# Edits to a minibinder against a Microbacterium DUF6984 protein

An arginine, the second of an adjacent pair in a loop, marks one edge of the site on the target, a DUF6984 domain-containing protein from Microbacterium. Beside that loop lie strands bearing acidic and hydrophobic side chains. Every structure and effect on binding reported here was computed from a predicted complex, and none was measured.

Target sequence: MCAGRSREGFREIRAEEAALLERLLAREFPGSAELREQLRTITLAEIDADGSLRLSTRSSVRAAVGRRIPVEASYVDRDRVRVHLLLHVVDGYLDELEVLREDSGPIMSRPADQAELDFDQA

Starting binder, 92 residues: NRAREEFEKILEILEDERDKEKLLSNFEDTKNELRRRYDEISREEYEEMERMFDEMVEEAAEKLKQLPPSQRARFARIALIRMNEFVQNFPQ

Computed backbone of the complex, before any changes:
């Protein structure tokens, strides 16, 4: 079980994963600077077939975000089905990048490969 | 309130405690966003938004009961995304 900062399945972040998270955190919002700091020491675990990632930071800098999912982005997959990216913050810390396709079909193109993402207003 | 009570019934039939925690927290955030809309739209629009929101929650709960357990968490997550979009974009 990955609860409580267990390291089972956790690994160093890859360049494409870091770039994706940096894109998601590029906007200014309450807590965003602290979340960007947390990213500097992030490790992650792959938790489902859609590519959702459990996140763990070694930072002690808590982010005072106004909501659990301060960032939501999406893109349209190759078959026109929308895929959502939901960045969860729990107790002020990055907790999960949830990848959620609107139907039960498989992800056909990865979030990290998208040149453009659609962002919801905050 | 009514929407919260109905949403808690949704949570009761889910199996994974982490899914429940995520969904409840996100639902509360959406309710907070709904309350913030009070200052942005007319009283008549706000009351209509609340009625439609309550209907969305009730409809989601009913549909969820019809799904196999393995499909419930995904459906609930999508329903919450729709609820949040509705609140953010009303009166669209």
């Amino acid at each position: 079980m990955c609860a409580g900062r267990s390291r089972e399945g956790f690994r160093e972040i890859r360049a494409e994963e870091a770039a994706l998270l940096e894109r998601l955190l590029a906007r200014e919002f309450p807590g965003s600077a602290e979340l960007r700091e947390q990213l500097r020491t992030i490790t992650l675990a792959e938790i489902d077939a859609d590519g959702s990632l459990r996140l763990s930071t070694r930072s002690s800098v808590r982010a005072a975000v106004g909501r659990r999912i301060p960032v939501e982005a999406s893109y349209v997959d190759r078959d026109r089905v929308r895929v959502h990216l939901l960045l969860h913050v729990v107790d002020g810390y990055l907790d999960e990048l949830e990848v959620l396709r609107e139907d039960s079909g498989p992800i056909m193109s990865r979030p990290a490969d998208q040149a453009e993402l659609d962002f919801d207003q905050a | 309130n009514r929407a919260r009570e109905e949403f808690e019934k949704i949570l009761e039939i889910l199996e994974d405690e982490r899914d429940k925690e995520k969904l409840l927290s996100n639902f509360e955030d959406t309710k907070n966003e709904l309350r913030r809309r009070y200052d942005e739209i007319s009283r008549e629009e706000y009351e209509e938004m609340e009625r439609m929101f309550d209907e969305m929650v009730e409809e989601a709960a009913e549909k969820l009961k019809q799904l196999p357990p393995s499909q419930r968490a995904r459906f609930a997550r999508i329903a919450l995304i729709r609820m949040n979009e509705f609140v953010q974009n009303f009166p669209q």

The binder's helix 2 lay along target Arg67, Arg68 and Ile69 and reached the acids Asp95 and Glu96. Its helix 4 crossed target His84, Leu86 and Leu100. Each trial edited the parent, meaning the best design up to that point.

## Helix 2 and the strand surface

Trial 1 combined p.Glu21Asp and p.Ser25Gly, at helix 2 positions that only grazed target Arg68. Predicted binding was greatly improved, and this design became the parent. The new residues remained marginal contacts, but binder Asp29 now lay against target Arg68 and hydrogen-bonded to the Ile69 backbone. Smaller side chains may have let the helix settle against the loop, although neither edit was tested alone.

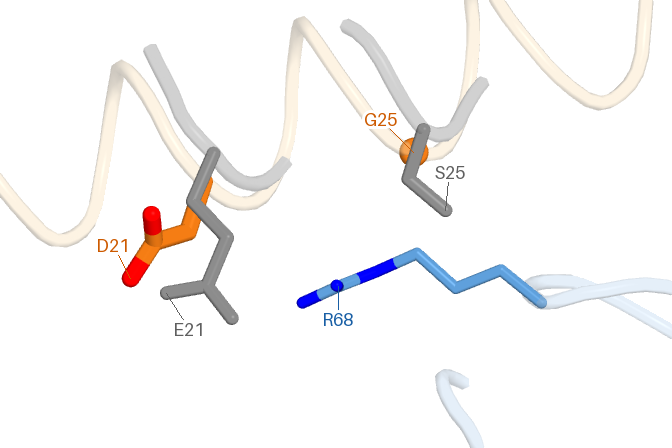
The edits p.Glu21Asp and p.Ser25Gly beside target Arg68, with old side chains gray, new ones orange and target residues blue. Each close-up shows one of several predicted models, with close polar atoms joined by dashes; the discussion ignores those that don't recur across predictions.

Trial 2 altered helix 4 with p.Arg77Leu, at a salt bridge to target Glu98, and p.Glu85Pro, at an acid near target Asp120. The design ranked far worse. Leu77 reached target Leu86, but the bridge was gone and Pro85 had no steady contact. Proline lacks the amide hydrogen a helix needs, so distortion may have contributed.

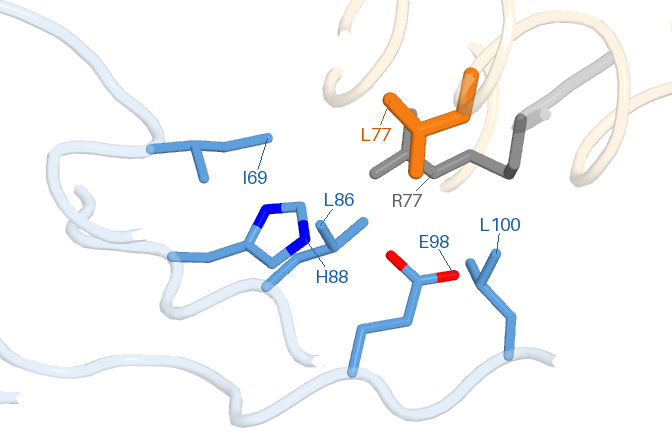
The edit p.Arg77Leu with target Leu86, Glu98 and Leu100.

In trial 3, p.Arg18Lys replaced a residue that rested on target Arg54 and paired with Glu96, while p.Gly25Met added bulk beside target Arg68. Predicted affinity was much lower. Lys18 stayed near the positive Arg54 without a compensating bridge. Met25 touched Arg68, but binder Asp29 lost its bond to the target Ile69 backbone, suggesting that the helix had been nudged away.

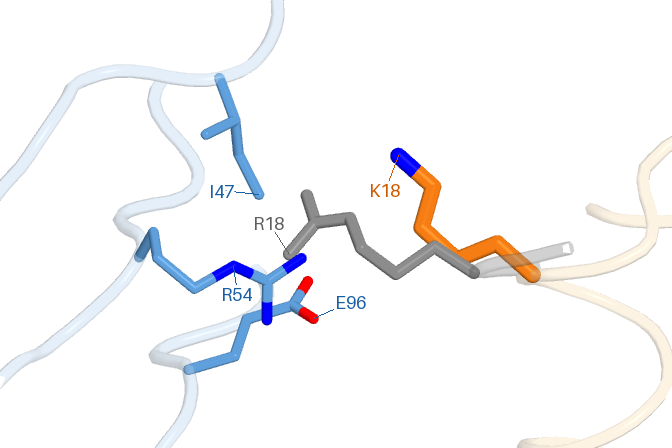
The edit p.Arg18Lys with target Ile47, Arg54 and Glu96.

Trial 4 paired p.Ile13Leu, in helix 1 and without steady target contact, with p.Arg74His in helix 4. Arg74 had bridged to target Asp50 and bonded to the Arg101 and Asp103 backbone. The pair was expected to enhance affinity and was carried forward. His74 kept the Arg101 bond, added one to target Ser104 and nestled against Leu100 and Glu102. A compact polar ring plausibly suited this loop, though an indirect effect of Leu13 could not be excluded.

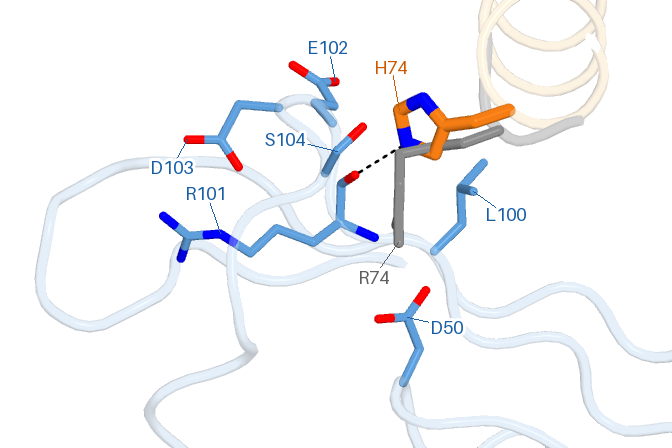
The edit p.Arg74His with target Asp50 and the stretch from Leu100 to Ser104.

## The arginine loop and the acidic patch

Trial 5 introduced p.Lys22Arg and p.Asp29Glu. Binder Lys22 had touched target His88 and paired with Glu96, while Asp29 had lain along Arg67 and Arg68, accepting hydrogen bonds from the Arg68 and Ile69 backbone. The edits were predicted to impair binding severely. Arg22 added a bridge to target Asp48 and Glu29 formed one to Arg67, but the backbone bonds vanished, as did the bridges from binder Arg18. Glutamate was probably too long to sit as aspartate had.

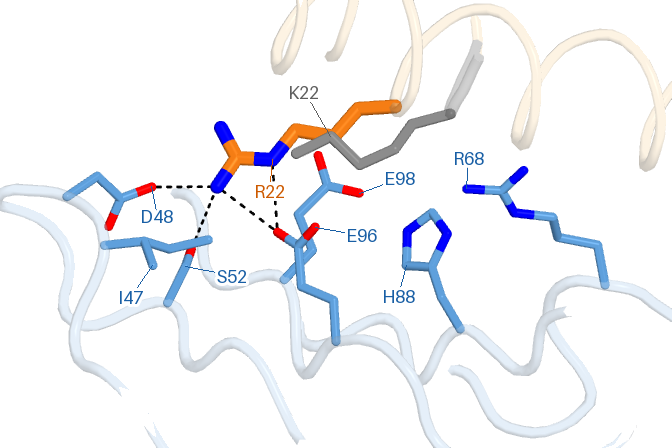
The edit p.Lys22Arg with target Asp48, Ser52, Glu96 and Glu98.

Trial 6 joined p.Asp29Thr, at the loop backbone, to p.Arg82Asn, at a bridge with target Glu102, and p.Glu85Lys, at a faint contact with target His84. Predicted binding was sharply reduced. Lys85 paired with target Asp120, but Thr29 and Asn82 scarcely reached the target. The new charge pair apparently could not offset the losses.

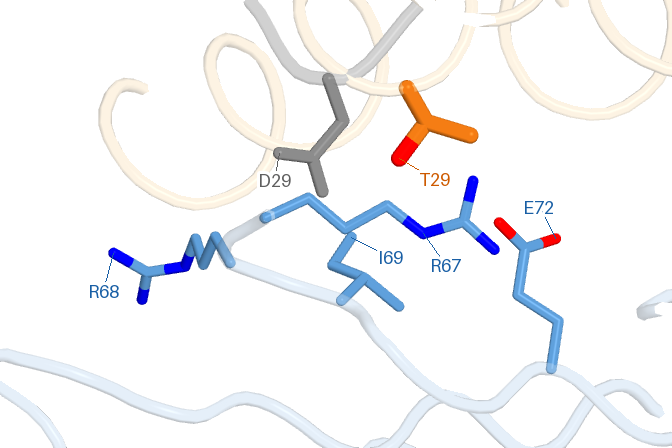
The edit p.Asp29Thr with target Arg67, Arg68, Ile69 and Glu72.

Trial 7 repeated p.Asp29Glu alongside p.Ile81Leu, which sat over target His84 and Leu86, and p.Glu85Gln, at the fringe of His84. This combination ranked far below the parent. Leu81 kept its neighbours and Gln85 stayed peripheral, whereas Glu29 merely leaned on target Arg68 and binder Arg18 lost its bridges. The resemblance to trial 5 pointed toward the shared edit.

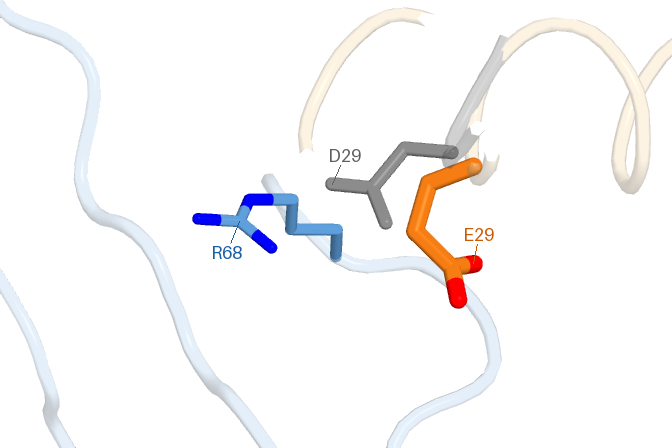
The edit p.Asp29Glu beside target Arg68, with the old binder laid onto the new pose.

In trial 8, p.Arg18Lys removed an arginine bridging target Asp95 and Glu96, and p.Arg82Tyr removed one paired with target Glu102. Predicted affinity was lower. Tyr82 hydrogen-bonded to Glu102 and touched target His84, while Lys18 was again left near target Arg54 without a bridge. Arginine's broad guanidinium group seemed better able to span the acids.

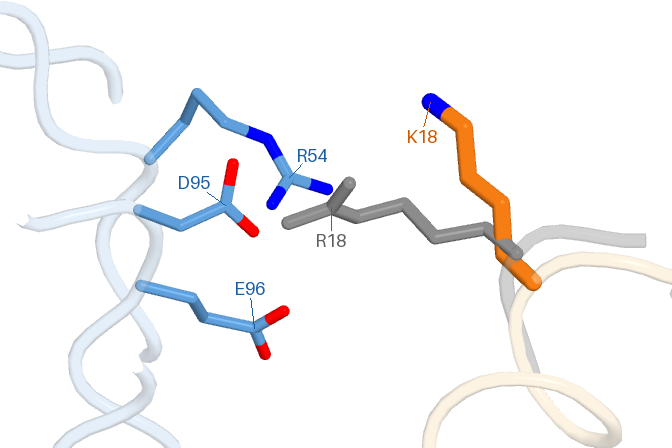
The edit p.Arg18Lys with target Arg54, Asp95 and Glu96.

## The leucine patch and its borders

Trial 9 comprised p.Asn32Met, p.Arg77Met and p.Asn84Lys. Binder Asn32 had lacked a steady contact, Arg77 had touched target Leu100 and paired with Glu98, and Asn84 had hydrogen-bonded to target Glu72. Predicted binding was improved, making this the new parent. Met32 lay against target Arg67, Met77 covered Leu86 and Leu100, and Lys84 formed a salt bridge with Glu72. Binder Lys22 took over target Glu98, perhaps making Arg77 dispensable, and the Asp21 backbone bonded to target Arg68. No single edit could be credited.

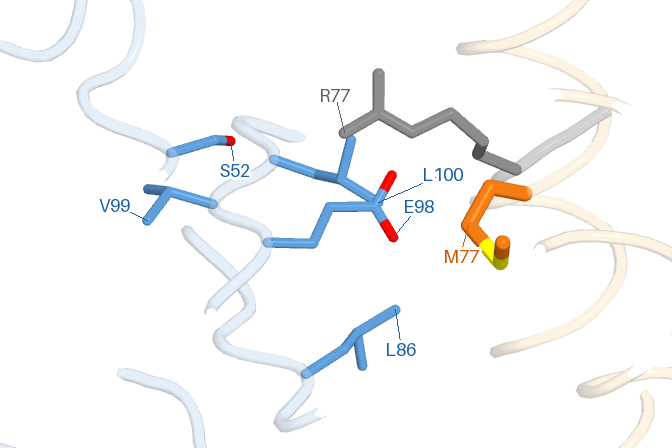
The edit p.Arg77Met with target Leu86, Glu98 and Leu100.

Trial 10 applied p.Lys22Arg, where the lysine now bridged target Glu96 and Glu98, and p.Asp29Met, at the loop backbone. These were expected to reduce affinity greatly. Arg22 exchanged the Glu98 bridge for target Asp48, and Met29 touched Arg67 and Ile69 without hydrogen bonds. Binder Met77 and Ile81 also left target Leu86, suggesting that the disturbance spread to helix 4.

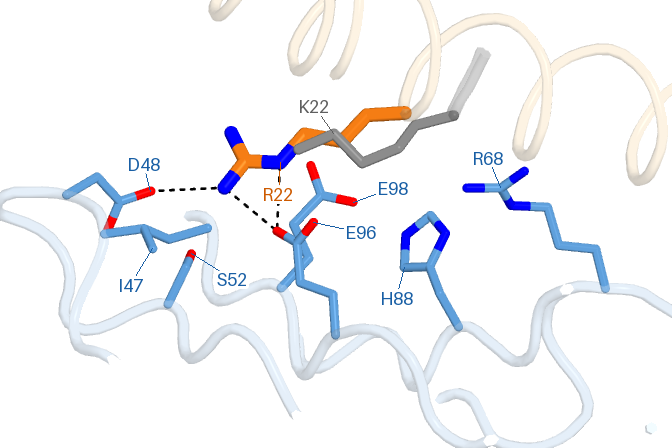
The edit p.Lys22Arg with target Asp48, His88, Glu96 and Glu98.

Trial 11 made p.Asp29Phe at the arginine loop, p.His74Leu at the bonds to target Arg101 and Ser104, and p.Ile81Met over target His84 and Leu86. It ranked far worse. The complex could not be modelled with confidence, so no new contacts could be assigned. Removing hydrogen-bonding side chains from both helices was a plausible cause.

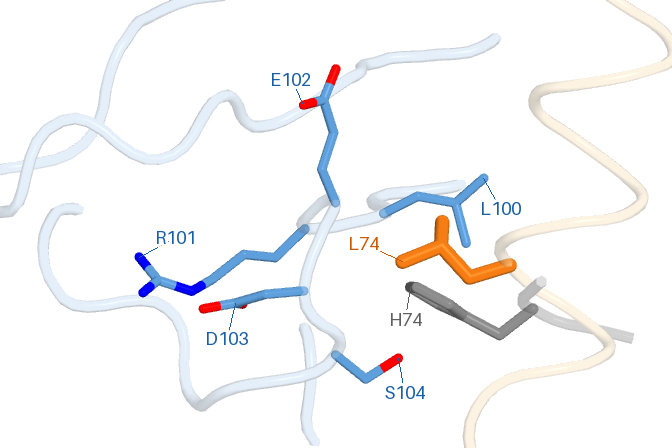
The edit p.His74Leu with the target stretch from Leu100 to Ser104.

## The helix 2 face opposite Arg68

Trial 12 combined p.Gly25Glu, at the slight contact with target Arg68, p.Asp29Glu, at the Arg68 and Ile69 backbone, and p.Lys84Ala, at the target Glu72 bridge. Predicted affinity fell steeply. Glu25 paired with Arg68, but Glu29 lost the Ile69 bond and Ala84 had no steady contact. Charge matching apparently counted for less than a close fit.

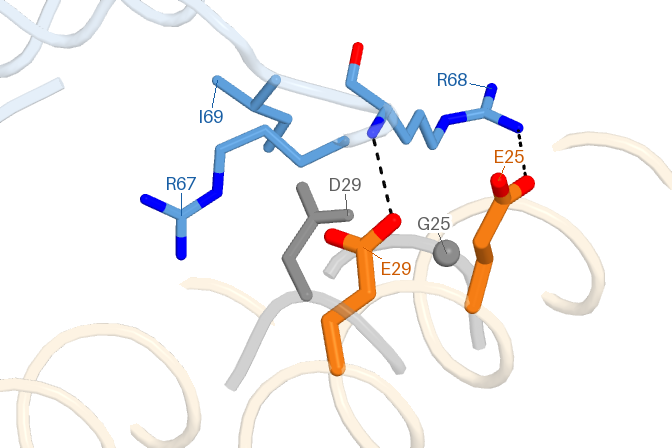
The edits p.Asp29Glu and p.Gly25Glu with target Arg67, Arg68 and Ile69.

In trial 13, p.Gly25Trp and p.Asp29Asn changed the same loop-facing positions. The pair was predicted to impair binding substantially. Trp25 lay on target Arg68, while Asn29 only brushed the loop and binder Asp21 lost its backbone bond. The bulky indole may have held the helix off.

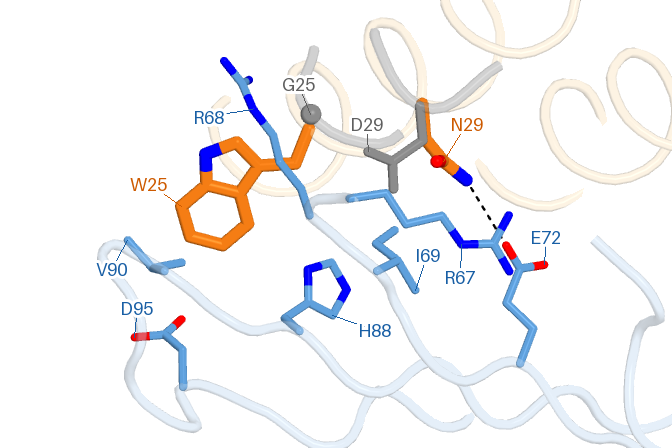
The edits p.Asp29Asn and p.Gly25Trp with target Arg67, Arg68, Ile69 and Glu72.

Trial 14 coupled p.Asp29Asn at the loop backbone with p.Met77Phe and p.Ile81Leu, both at residues touching target Leu86. Predicted binding was greatly reduced. Asn29 bonded to target Glu72 and the Ile69 backbone but no longer to Arg68, and neither Phe77 nor Leu81 reached Leu86. Either the neutralised acid or the uncovered leucine could have been responsible.

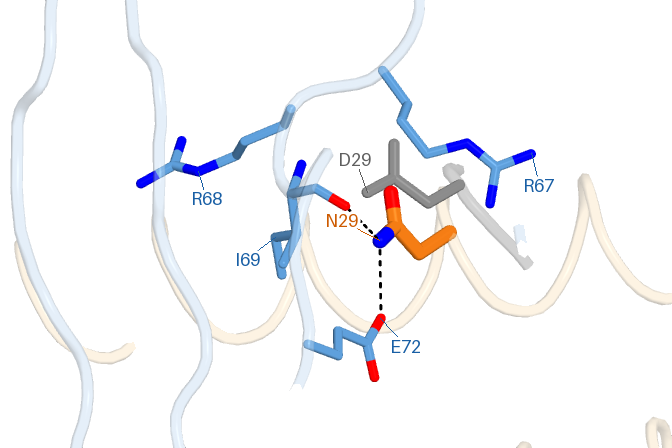
The edit p.Asp29Asn with target Arg67, Arg68, Ile69 and Glu72.

Trial 15 moved the aspartate one turn along the helix, through p.Gly25Asp beside target Arg68 and p.Asp29Val at the loop backbone. The result ranked far worse. Asp25 bridged to target Arg67 and bonded to the Arg68 backbone, but Val29 only touched Arg67, and binder Lys22 sat less closely against target Glu96 and Glu98. The relocated acid seemed a poor substitute.

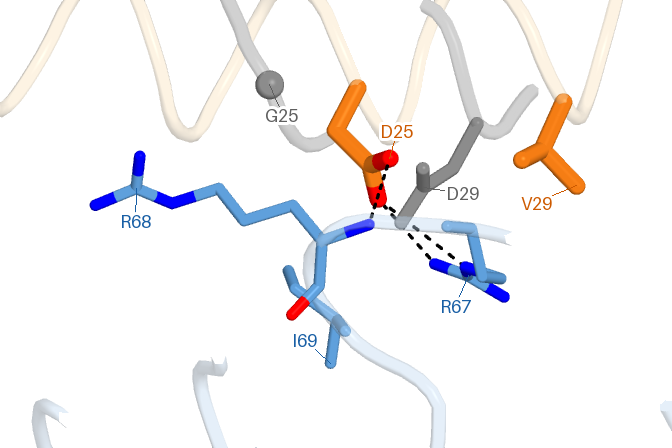
The edits p.Asp29Val and p.Gly25Asp with target Arg67, Arg68 and Ile69.

## The target's tail and the two loops

Trial 16 edited helix 4 with p.Met77Gln over target Leu86 and Leu100, p.Arg82Ile at the Glu102 bridge, and p.Gln88Lys beside Gln121 in the target's tail. Predicted binding was essentially unchanged, and the parent was retained. Gln77 kept the leucine contacts and bonded to target Glu98, Lys88 paired with Asp120 but approached the positive Arg67, and Ile82 lost contact. Gains and losses may have cancelled.

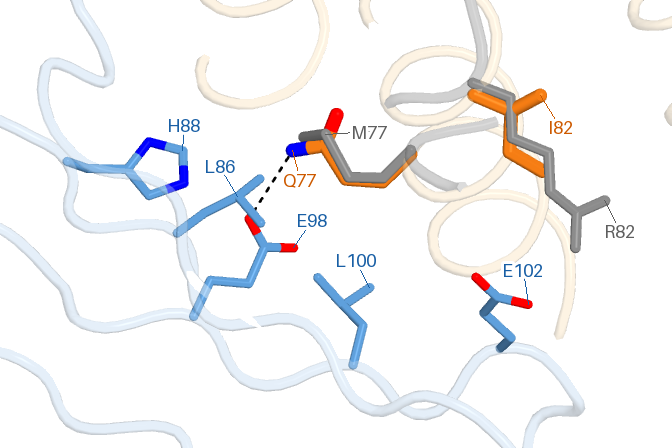
The edits p.Met77Gln and p.Arg82Ile with target Leu86, Glu98, Leu100 and Glu102.

Trial 17 revisited p.Gly25Glu and p.Asp29Glu, opposite target Arg68 and Ile69, this time leaving binder Lys84 intact. Predicted affinity was far lower. The glutamates made the same contacts as in trial 12, and binder Arg18 lost its bridges to target Asp95 and Glu96. The pair was thus sufficient for a large predicted loss, probably by displacing helix 2.

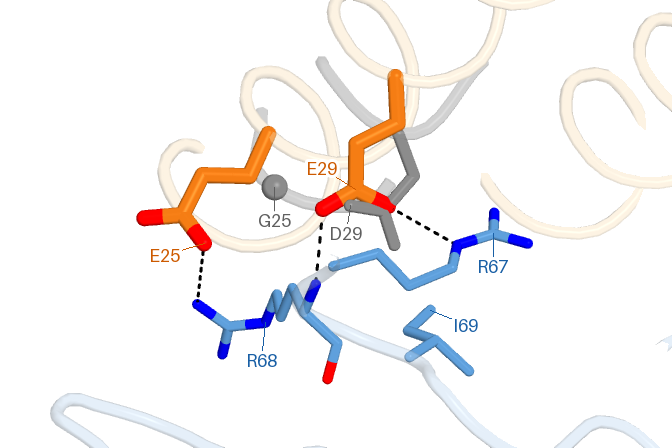
The edits p.Asp29Glu and p.Gly25Glu with target Arg67, Arg68 and Ile69.

Trial 18 placed p.Gly25Asp and p.Asp29Leu at those positions and added p.Glu33Arg, reversing a charge paired with target Arg67. The edits were expected to reduce affinity markedly. Arg33 turned to target Asp120, Gln121 and Ala122, while Asp25 and Leu29 touched the arginine loop without hydrogen bonds. Contacts with the tail apparently could not replace those with the loop.

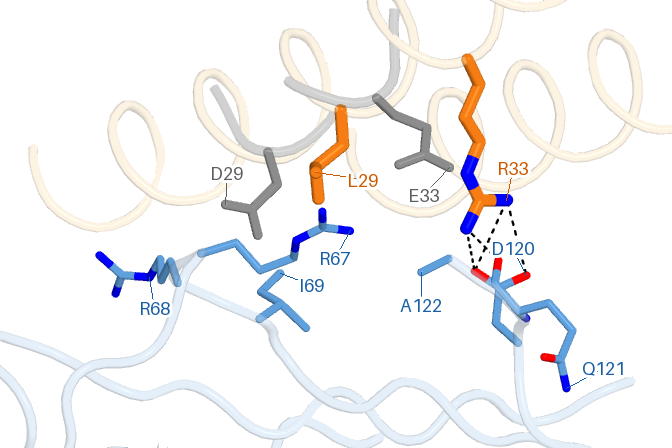
The edits p.Asp29Leu and p.Glu33Arg with target Arg67 to Ile69 and Asp120 to Ala122.

Trial 19 made p.Glu33Met, at the target Arg67 bridge, and p.His74Phe, at the bonds to target Arg101 and Ser104. It ranked far worse than the parent. The binder adopted a different pose, with Met33 grazing target Arg68 and Phe74 against His84, Leu100 and Glu102. Neither side chain could reproduce its predecessor's polar contacts, which may explain the shift.

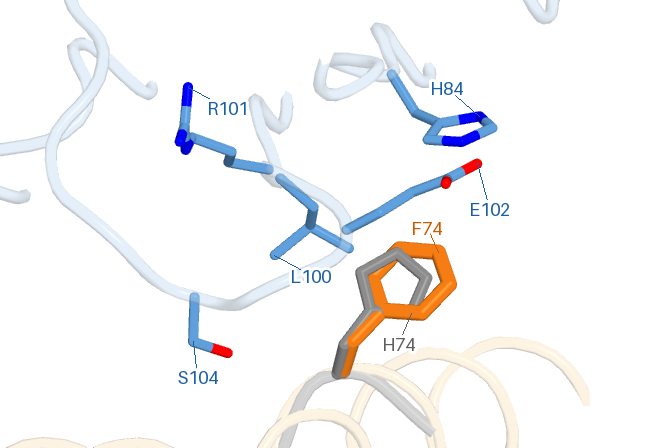
The edit p.His74Phe with target His84, Leu100, Glu102 and Ser104, the old binder laid onto the new pose.

## The interface as a whole

The best design came from trial 9 and carried p.Ile13Leu, p.Glu21Asp, p.Ser25Gly, p.Asn32Met, p.Arg74His, p.Arg77Met and p.Asn84Lys. Its interface was confidently modelled, and its predicted binding was far better than that of the start.

Final binder: NRAREEFEKILELLEDERDKDKLLGNFEDTKMELRRRYDEISREEYEEMERMFDEMVEEAAEKLKQLPPSQRAHFAMIALIRMKEFVQNFPQ

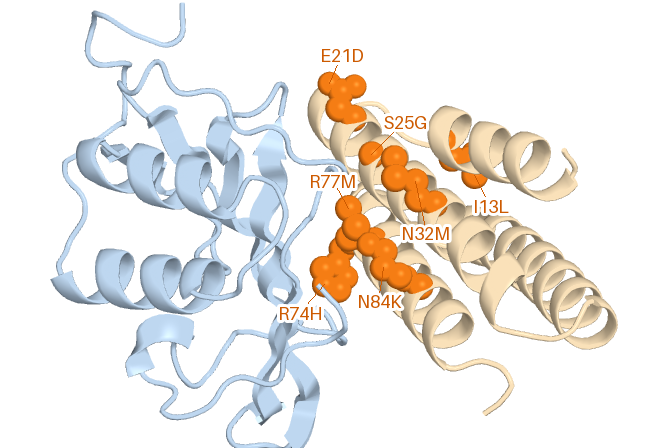
The final complex, with the target pale blue, the binder pale orange and side chains differing from the start as orange spheres.

Because edits always came in groups, preferences at single positions remained inferences. On helix 2, the predictions favored aspartate at 29, bonded to the target's Arg68 and Ile69 backbone, with glycine at 25 and aspartate at 21 apparently allowing a close approach. Every design that replaced Asp29 or enlarged Gly25 ranked far worse, even when it gained salt bridges. Binder Arg18 and Lys22 suited target Asp95, Glu96 and Glu98, while Met32 and Glu33 flanked target Arg67.

On helix 4, the predictions favored a polar ring, histidine, at 74, and a flexible, unbranched side chain at 77, either methionine or possibly glutamine. Binder Ile78 and Ile81 completed the cover over target Leu100, Leu86 and His84. Lys84 complemented target Glu72, whereas the Arg82 bridge appeared more negotiable.

The predictions argued against bulk at binder position 25, purely hydrophobic residues at 29 or 74, and proline within helix 4. They also disfavored seemingly conservative swaps at 18, 22 and 29, where the length and shape of a side chain appeared to matter as much as its charge.